Student: Which surface of the target, a MoaD/ThiS family protein, does this antibody Fv cover?

Tutor: Mainly a few strands, their neighboring loops and the C-terminal tail. All structures and binding effects here are computational predictions, with no experimental measurements behind them.

Student: The target sequence is: MALRIKLFGTLAHLAKTHELNIKLEREKPIGEILREYIPNYDKLKDVIIIVNGLRVNEEFLVKEGDEIKVFPVISGG

The starting Fv is: VH: EVKLVESGPELKKPGETVKISCKASGFTLTYSLINWVKQAPGKGLKWMGWILTYDGMTTYADDFKGRFAFSLETSASTAYLQINNLKNEDTATYFCARGLGRNTAFAYWGQGTTLTVSS VL: DIVMTQAPATLSVTPGDRVSLSCRASQSISRSLYWYQQKSHESPRLLLKYASESLSGIPSRFSGSGSGSDFTLTINSVEPEDVGMYYCQNHYPDPLTFGGGTKLEIK

Backbone model:
Amino acid sequence: MALRIKLFGTLAHLAKTHELNIKLEREKPIGEILREYIPNYDKLKDVIIIVNGLRVNEEFLVKEGDEIKVFPVISGG
Amino acid sequence: EVKLVESGPELKKPGETVKISCKASGFTLTYSLINWVKQAPGKGLKWMGWILTYDGMTTYADDFKGRFAFSLETSASTAYLQINNLKNEDTATYFCARGLGRNTAFAYWGQGTTLTVSS
Amino acid sequence: DIVMTQAPATLSVTPGDRVSLSCRASQSISRSLYWYQQKSHESPRLLLKYASESLSGIPSRFSGSGSGSDFTLTINSVEPEDVGMYYCQNHYPDPLTFGGGTKLEIK
């Protein structure tokens, strides 16, 4: 069973995919995973991370079987 | 500039329905979490939940599951809070607030909508 | 749910005083703690993020400290315009919870 991360908007373009499927040996902070798999992740202004319907920060530990969606934050102006 | 403007004060009776609006300007209502916060008279702040502007996904705090509904009208850059079957304890000021993504800090708040529910 | 406990409930001070407001979380929230100020009849205003990070437009007299479960907001020299309510907020994961608030008033 893999960790599945749906990527939206510019995140999908940067990662050249709308979905990451990642094998985890143990729980890891979601921010570590995003930095590893999304080119130039740290240069993004902001993102919204939803895990199992809950908004979380980058330190939140994720595991295989979690449903993850990541959205770019687009500021008006 | 980012700005949230809420609809005006409401006076209602128990059993009625109210719909409070929160109009956004100065940002694109595409990928935002719009939060709602209740403050009863003389009381503290209570988080009610959020709506994701991308697809209308919602989360409600436990105390606000049921009679409360968040919705969006993206063409009007407006979020809504609807409260059905109003009760006296719904008397409060209701704020909308925009979270900043990675750390959903509420940096932008509406001015608040005062709701009075009395017979 | 993470319970946020603020103390004292009311703090009566003289302008120029250095004051400290306590916020305690029922479990560790690392540094996922935010402080808000709410003046009478106004909406809340974000003062500090991540327990201690300053924000543009917020007077430097406001500072924060703490990590884990025990946090402090310090006002180095209280001004009359600082009168109001101060709330801490956890937002580690949902549900987001606010503390009960500390009222700051001038004696």

Numbering is sequential along each chain. H: and L: mark heavy and light chains; unprefixed residues are the target's.

The first trial is H:Y54L/L:S32M/L:L96I. H:Tyr54 rests against Phe8 and Phe71, L:Ser32 hydrogen-bonds to Asn57, and L:Leu96 grazes Arg55. What happens?

Tutor: Predicted affinity is lower, so the starting sequence remains the parent. H:Leu54 reaches only Phe71, L:Met32 trades the hydrogen bond for packing on Asn57 and Glu59, and L:Ile96 makes no lasting contact. L:Asp94 also loses its salt bridge to Arg55. Any of these could contribute.

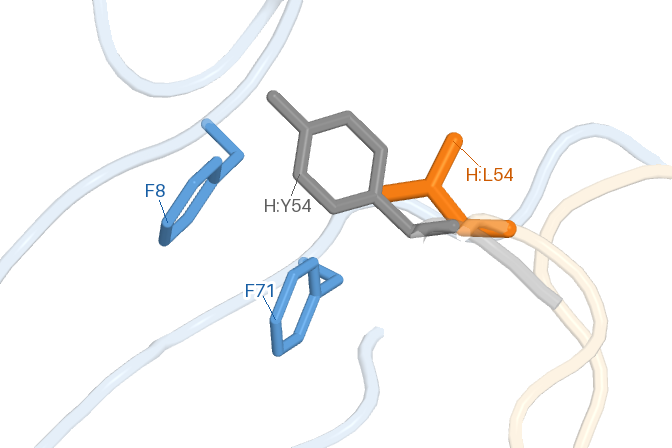
H:Y54L beside Phe8 and Phe71, with the old side chain gray, the new one orange and target residues blue. Each close-up shows one of several predicted models, with close polar atoms joined by dashes; only those that persist from model to model count as bonds in the text.

Student: And H:Y54F/L:H91Y/L:D94W? Besides the aromatic contacts of H:Tyr54, this involves two hydrogen-bonding partners of Arg55: the L:His91 backbone and L:Asp94.

Tutor: It is strongly disfavored by the calculation, and no reliable binding arrangement emerges. Replacing an acid with bulky tryptophan beside Arg55 may be costly, but the mutations are not separated.

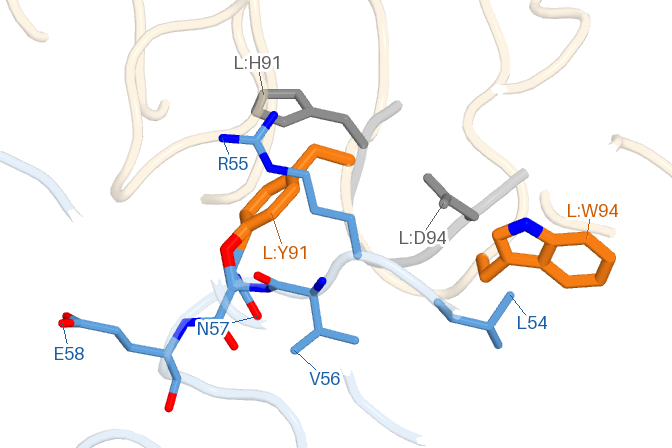
L:H91Y/L:D94W near Arg55, Val56 and Asn57.

Student: What about H:L33R/H:R98Q? H:Leu33 lies against Ile48 and Arg55, while H:Arg98 skims Val73 to Ser75.

Tutor: The pair is predicted to destabilize the complex severely, leaving the docking uncertain. Repulsion between H:Arg33 and Arg55 is a plausible cause.

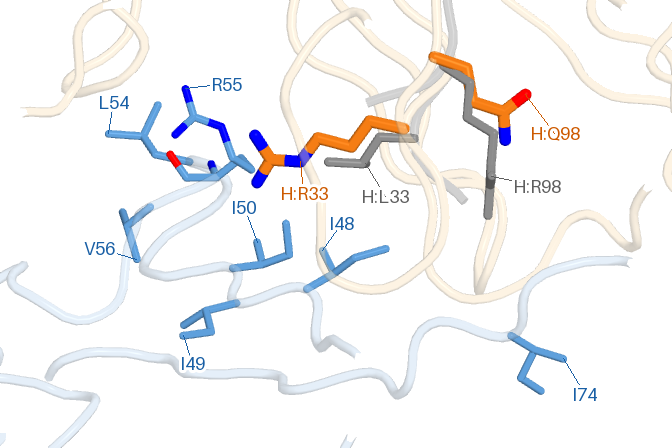
H:L33R/H:R98Q overlaid on the parent's pose, near Ile48, Arg55 and Ile74.

Student: Next is H:Y31E/H:L52F/H:Y54H. All three original residues touch Phe71; H:Tyr31 also meets Gly9 and Pro72, and H:Tyr54 meets Phe8.

Tutor: This is inferior by the score. H:Phe52 adds Ile48 and H:His54 keeps both aromatic partners, but H:Glu31 only brushes the surface. A carboxylate probably suits this nonpolar patch poorly.

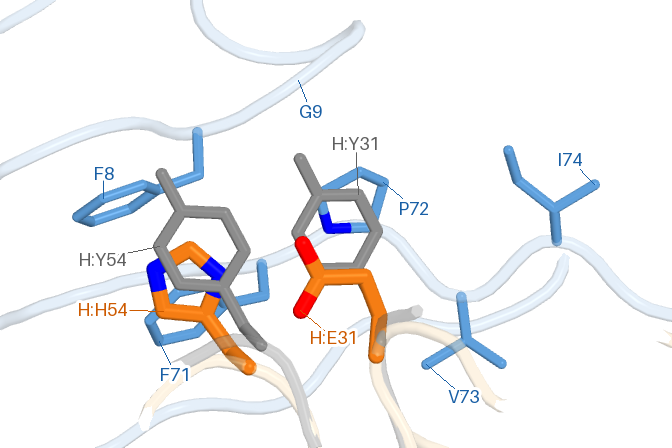
H:Y31E/H:Y54H near Phe8, Phe71 and Pro72.

Student: How does H:L33E/L:P93V/L:D94S fare? H:Leu33 and L:Asp94 both contact Arg55, and L:Pro93 leans on Phe60.

Tutor: Predicted affinity is higher, and this becomes the parent sequence. H:Glu33 now supplies the salt bridge to Arg55, while L:Ser94 hydrogen-bonds to that residue's backbone. L:Val93 spreads across Leu54, Val56 and Phe60, and L:Tyr92 gains a backbone bond with Asn57. The relocated charge pair and broader hydrophobic contact may both help.

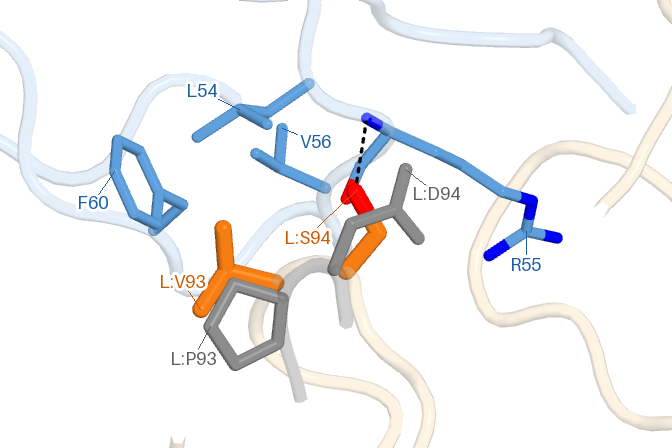
L:P93V/L:D94S against Leu54, Arg55, Val56 and Phe60.

Student: Then H:E33L/L:V93P reverts the residues making that salt bridge and hydrophobic contact.

Tutor: It is predicted to impair binding greatly, with no dependable pose. L:Ser94 alone therefore does not account for the previous gain. With neither H:Glu33 nor L:Asp94, Arg55 presumably lacks an acidic partner, though the proline may matter too.

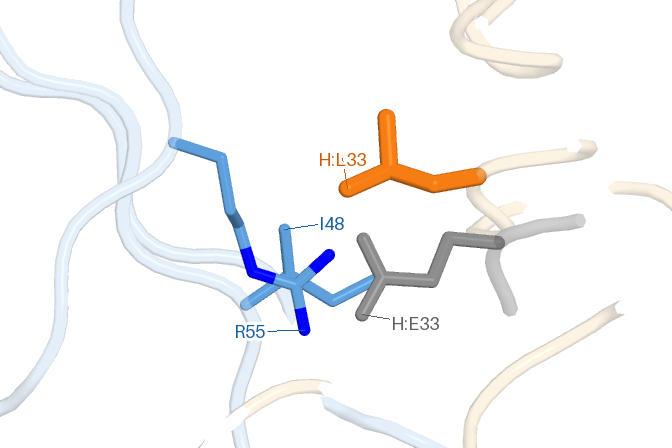
H:E33L beside Ile48 and Arg55.

Student: What of H:N103S/L:L96F? H:Asn103 lightly touches Asn57 and Glu58, and L:Leu96 now packs against Arg55.

Tutor: The pair is predicted to stabilize the complex and is carried forward. H:Ser103 makes little contact, while L:Phe96 lies against Arg55. The H:Gly101 backbone gains hydrogen bonds to Asp46 and Arg55, and H:Arg102 switches its salt bridge from Glu58 to Asp46. An aromatic ring may suit the arginine, or the heavy-chain loop may settle better.

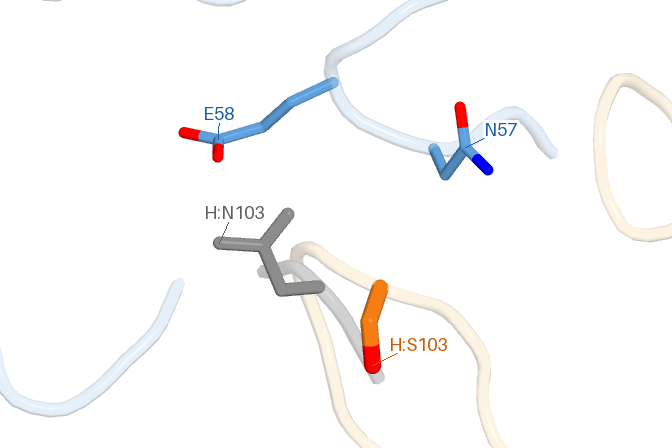
H:N103S near Asn57 and Glu58.

Student: And H:L52N alone? H:Leu52 currently sits on Ile48 and Phe71.

Tutor: It is favored by the calculation and joins the parent sequence. H:Asn52 hardly touches Ile50 and Phe71, but H:Trp50 gains Ile48, and H:Tyr54 gains Pro72 and a hydrogen bond to the Gly9 backbone. Asparagine may let its aromatic neighbors seat better, outweighing two lost polar links to Asp46.

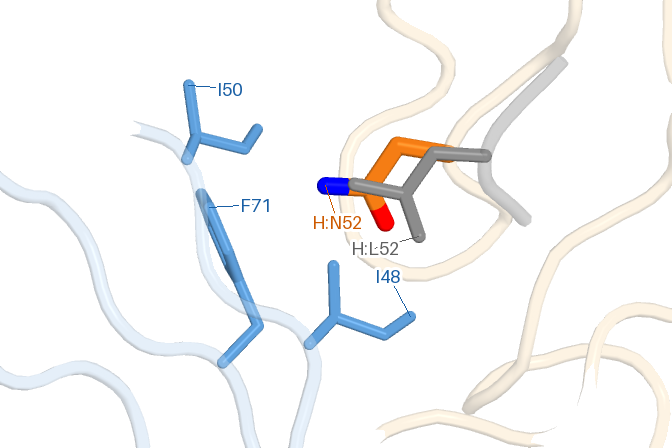
H:L52N near Ile48, Ile50 and Phe71.

Student: Now H:E33Y/H:L100Y. H:Glu33 touches Ile48 and pairs with Arg55; H:Leu100 contacts Gly77.

Tutor: Predicted affinity is far lower, and the model finds no convincing placement. Removing the acid that faces Arg55 is again a likely cause, although the added bulk could contribute.

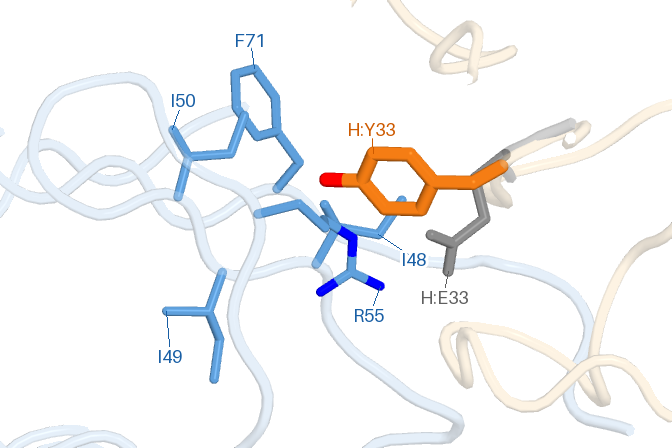
H:E33Y overlaid on the parent's pose, near Ile48, Ile50 and Arg55.

Student: What does H:T28D/H:M57E do? H:Thr28 hydrogen-bonds to Ser75 through both side chain and backbone, and H:Met57 grazes Ile50.

Tutor: The score is about level, so the parent stays. H:Asp28 only skims Ile74 and Ser75, and H:Glu57 has no persistent partner. Both positions seem peripheral.

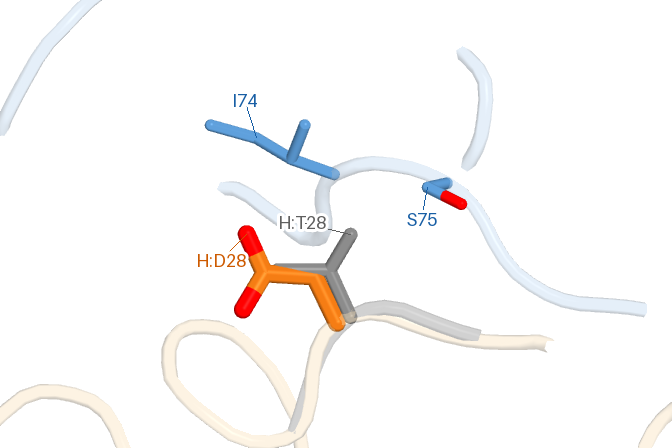
H:T28D near Ile74 and Ser75.

Student: And H:Y31F, where the tyrosine now rests on Val73 and Ile74?

Tutor: Predicted affinity is essentially unchanged, and it is not kept. H:Phe31 retains both contacts and adds a backbone bond with Ile74, suggesting the hydroxyl is dispensable.

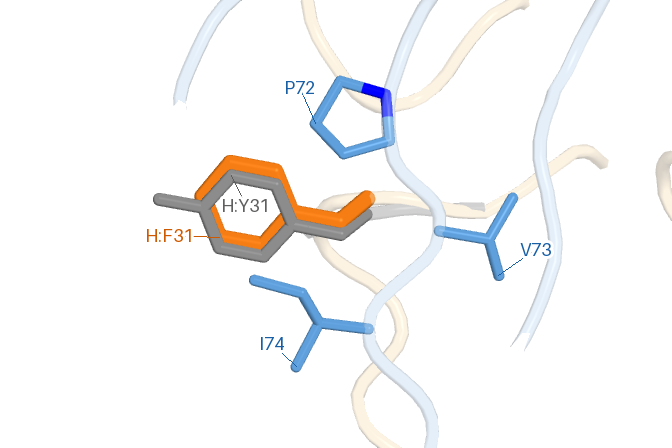
H:Y31F beside Pro72, Val73 and Ile74.

Student: H:T28V replaces the threonine bonded to Ser75. What follows?

Tutor: The calculation shows no real preference, so threonine stays. H:Val28 keeps only the backbone bond, which implies the side-chain bond adds little.

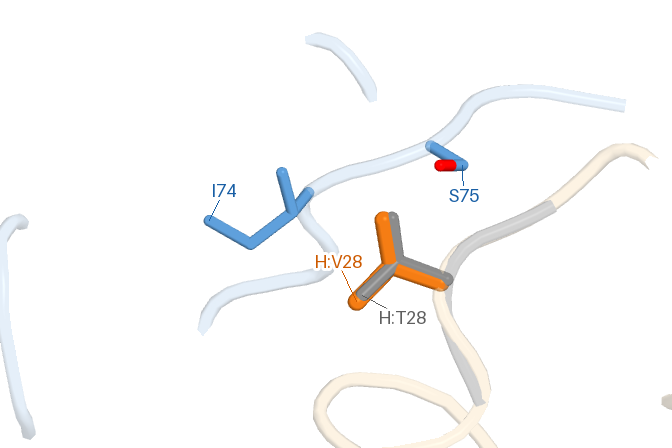
H:T28V beside Ile74 and Ser75.

Student: Next, L:Y50D/L:F96M. L:Tyr50 packs against Glu59, and L:Phe96 against Arg55.

Tutor: These are predicted to impair binding. L:Met96 still touches Arg55, but L:Asp50 loses contact, perhaps repelled by Glu59. H:Arg102 also loses a hydrogen bond to Tyr41 and approaches the like-charged Arg35.

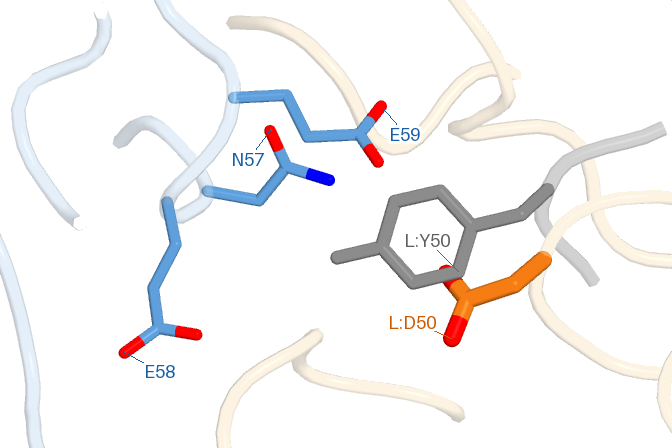
L:Y50D near Asn57, Glu58 and Glu59.

Student: What about H:S103D/L:Y92W/L:V93Q? H:Ser103 brushes Asn57. L:Tyr92 rests on Phe60 and bonds to the backbones of Asn57 and Leu61, while L:Val93 covers Leu54, Val56 and Phe60.

Tutor: The variant is disfavored by the calculation. H:Asp103 remains marginal, L:Trp92 packs along Glu59 to Leu61 without either hydrogen bond, and L:Gln93 loses Val56. The larger ring probably cannot compensate for those losses.

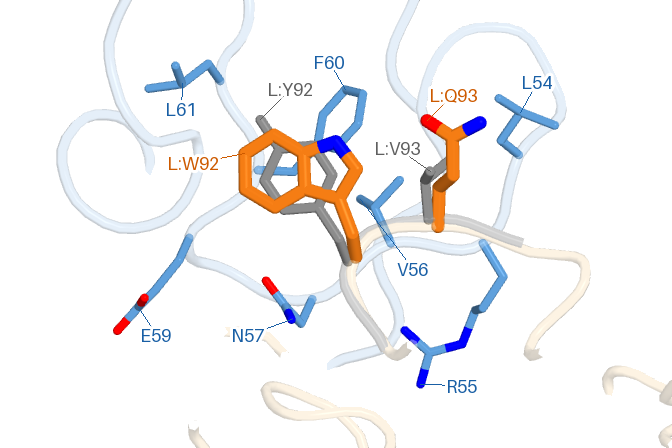
L:Y92W/L:V93Q near Val56, Asn57, Phe60 and Leu61.

Student: And H:Y54S/L:I29T/L:F96R? H:Tyr54 contacts Phe8, Gly9, Phe71 and Pro72, L:Ile29 has no regular partner, and L:Phe96 lies against Arg55.

Tutor: It is far inferior by the score, without a trustworthy pose. Serine likely leaves the aromatic patch uncovered, and L:Arg96 would put another positive charge beside Arg55.

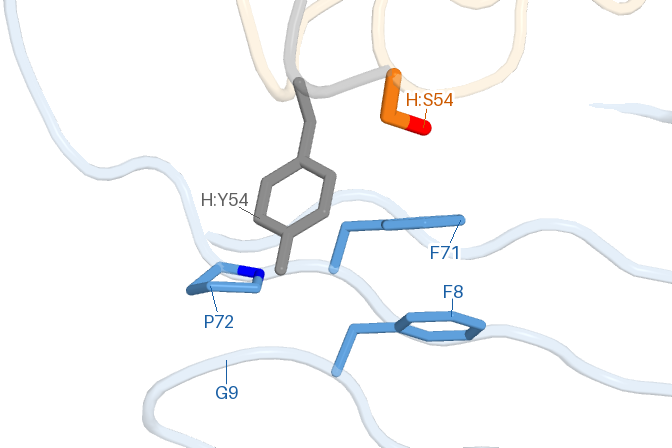
H:Y54S near Phe8, Gly9, Phe71 and Pro72.

Student: How about H:R102V/L:S94H/L:F96M? H:Arg102 hydrogen-bonds to Tyr41, contacts Asp46 and Val47, and forms a salt bridge with Glu58 in this parent. L:Ser94 and L:Phe96 both touch Arg55.

Tutor: This is predicted to destabilize the complex greatly. H:Val102 keeps backbone bonds to Asp46 and Val47 but loses Tyr41 and the salt bridge. Both light-chain replacements still touch Arg55, though L:His94 makes one fewer kind of hydrogen bond. Losing the arginine's reach and charge is the likeliest explanation, although it is not isolated.

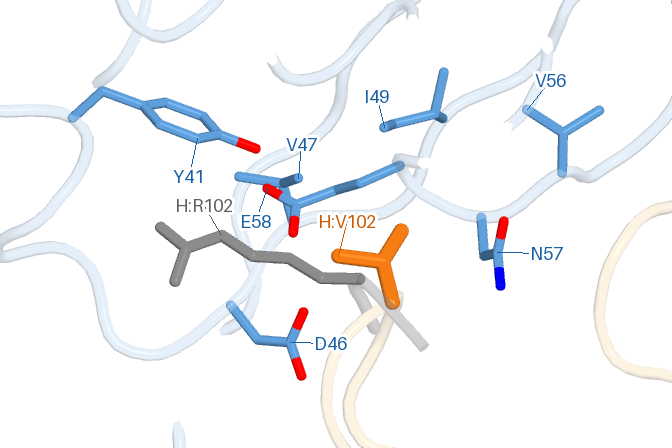
H:R102V near Tyr41, Asp46, Val47 and Glu58.

Student: Which design comes out best overall?

Tutor: The one carrying H:L33E/H:L52N/H:N103S/L:P93V/L:D94S/L:L96F. Its predicted affinity is far higher than at the start, and its interface is modelled with confidence.

Its sequence is: VH: EVKLVESGPELKKPGETVKISCKASGFTLTYSEINWVKQAPGKGLKWMGWINTYDGMTTYADDFKGRFAFSLETSASTAYLQINNLKNEDTATYFCARGLGRSTAFAYWGQGTTLTVSS VL: DIVMTQAPATLSVTPGDRVSLSCRASQSISRSLYWYQQKSHESPRLLLKYASESLSGIPSRFSGSGSGSDFTLTINSVEPEDVGMYYCQNHYVSPFTFGGGTKLEIK

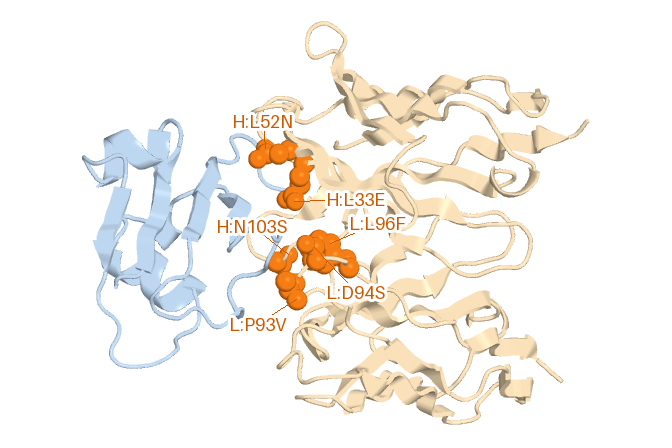
The final complex, with the target pale blue, the binder pale orange and side chains that differ from the start as orange spheres.

Student: So what does this target want from a binder?

Tutor: The predictions favor surrounding Arg55 with an acid at H:33, aromatic rings at H:50 and L:96, and a small hydrogen-bonding residue at L:94. They favor arginine at H:102 reaching Tyr41 and Glu58, valine at L:93 on the Leu54, Val56 and Phe60 patch, and tyrosines at L:92 and L:50 along the same loop. Over Phe8 and Phe71, they prefer tyrosine at H:54 with asparagine nearby at H:52. H:28 tolerates substitution, and either tyrosine or phenylalanine serves at H:31.

Most of these preferences are inferred from combined mutations. With that caution, the predictions argue against leaving Arg55 without an acidic partner, placing positive charge beside it, putting acids against Glu59 or the nonpolar patch near Phe71, and shortening H:Tyr54 or H:Arg102.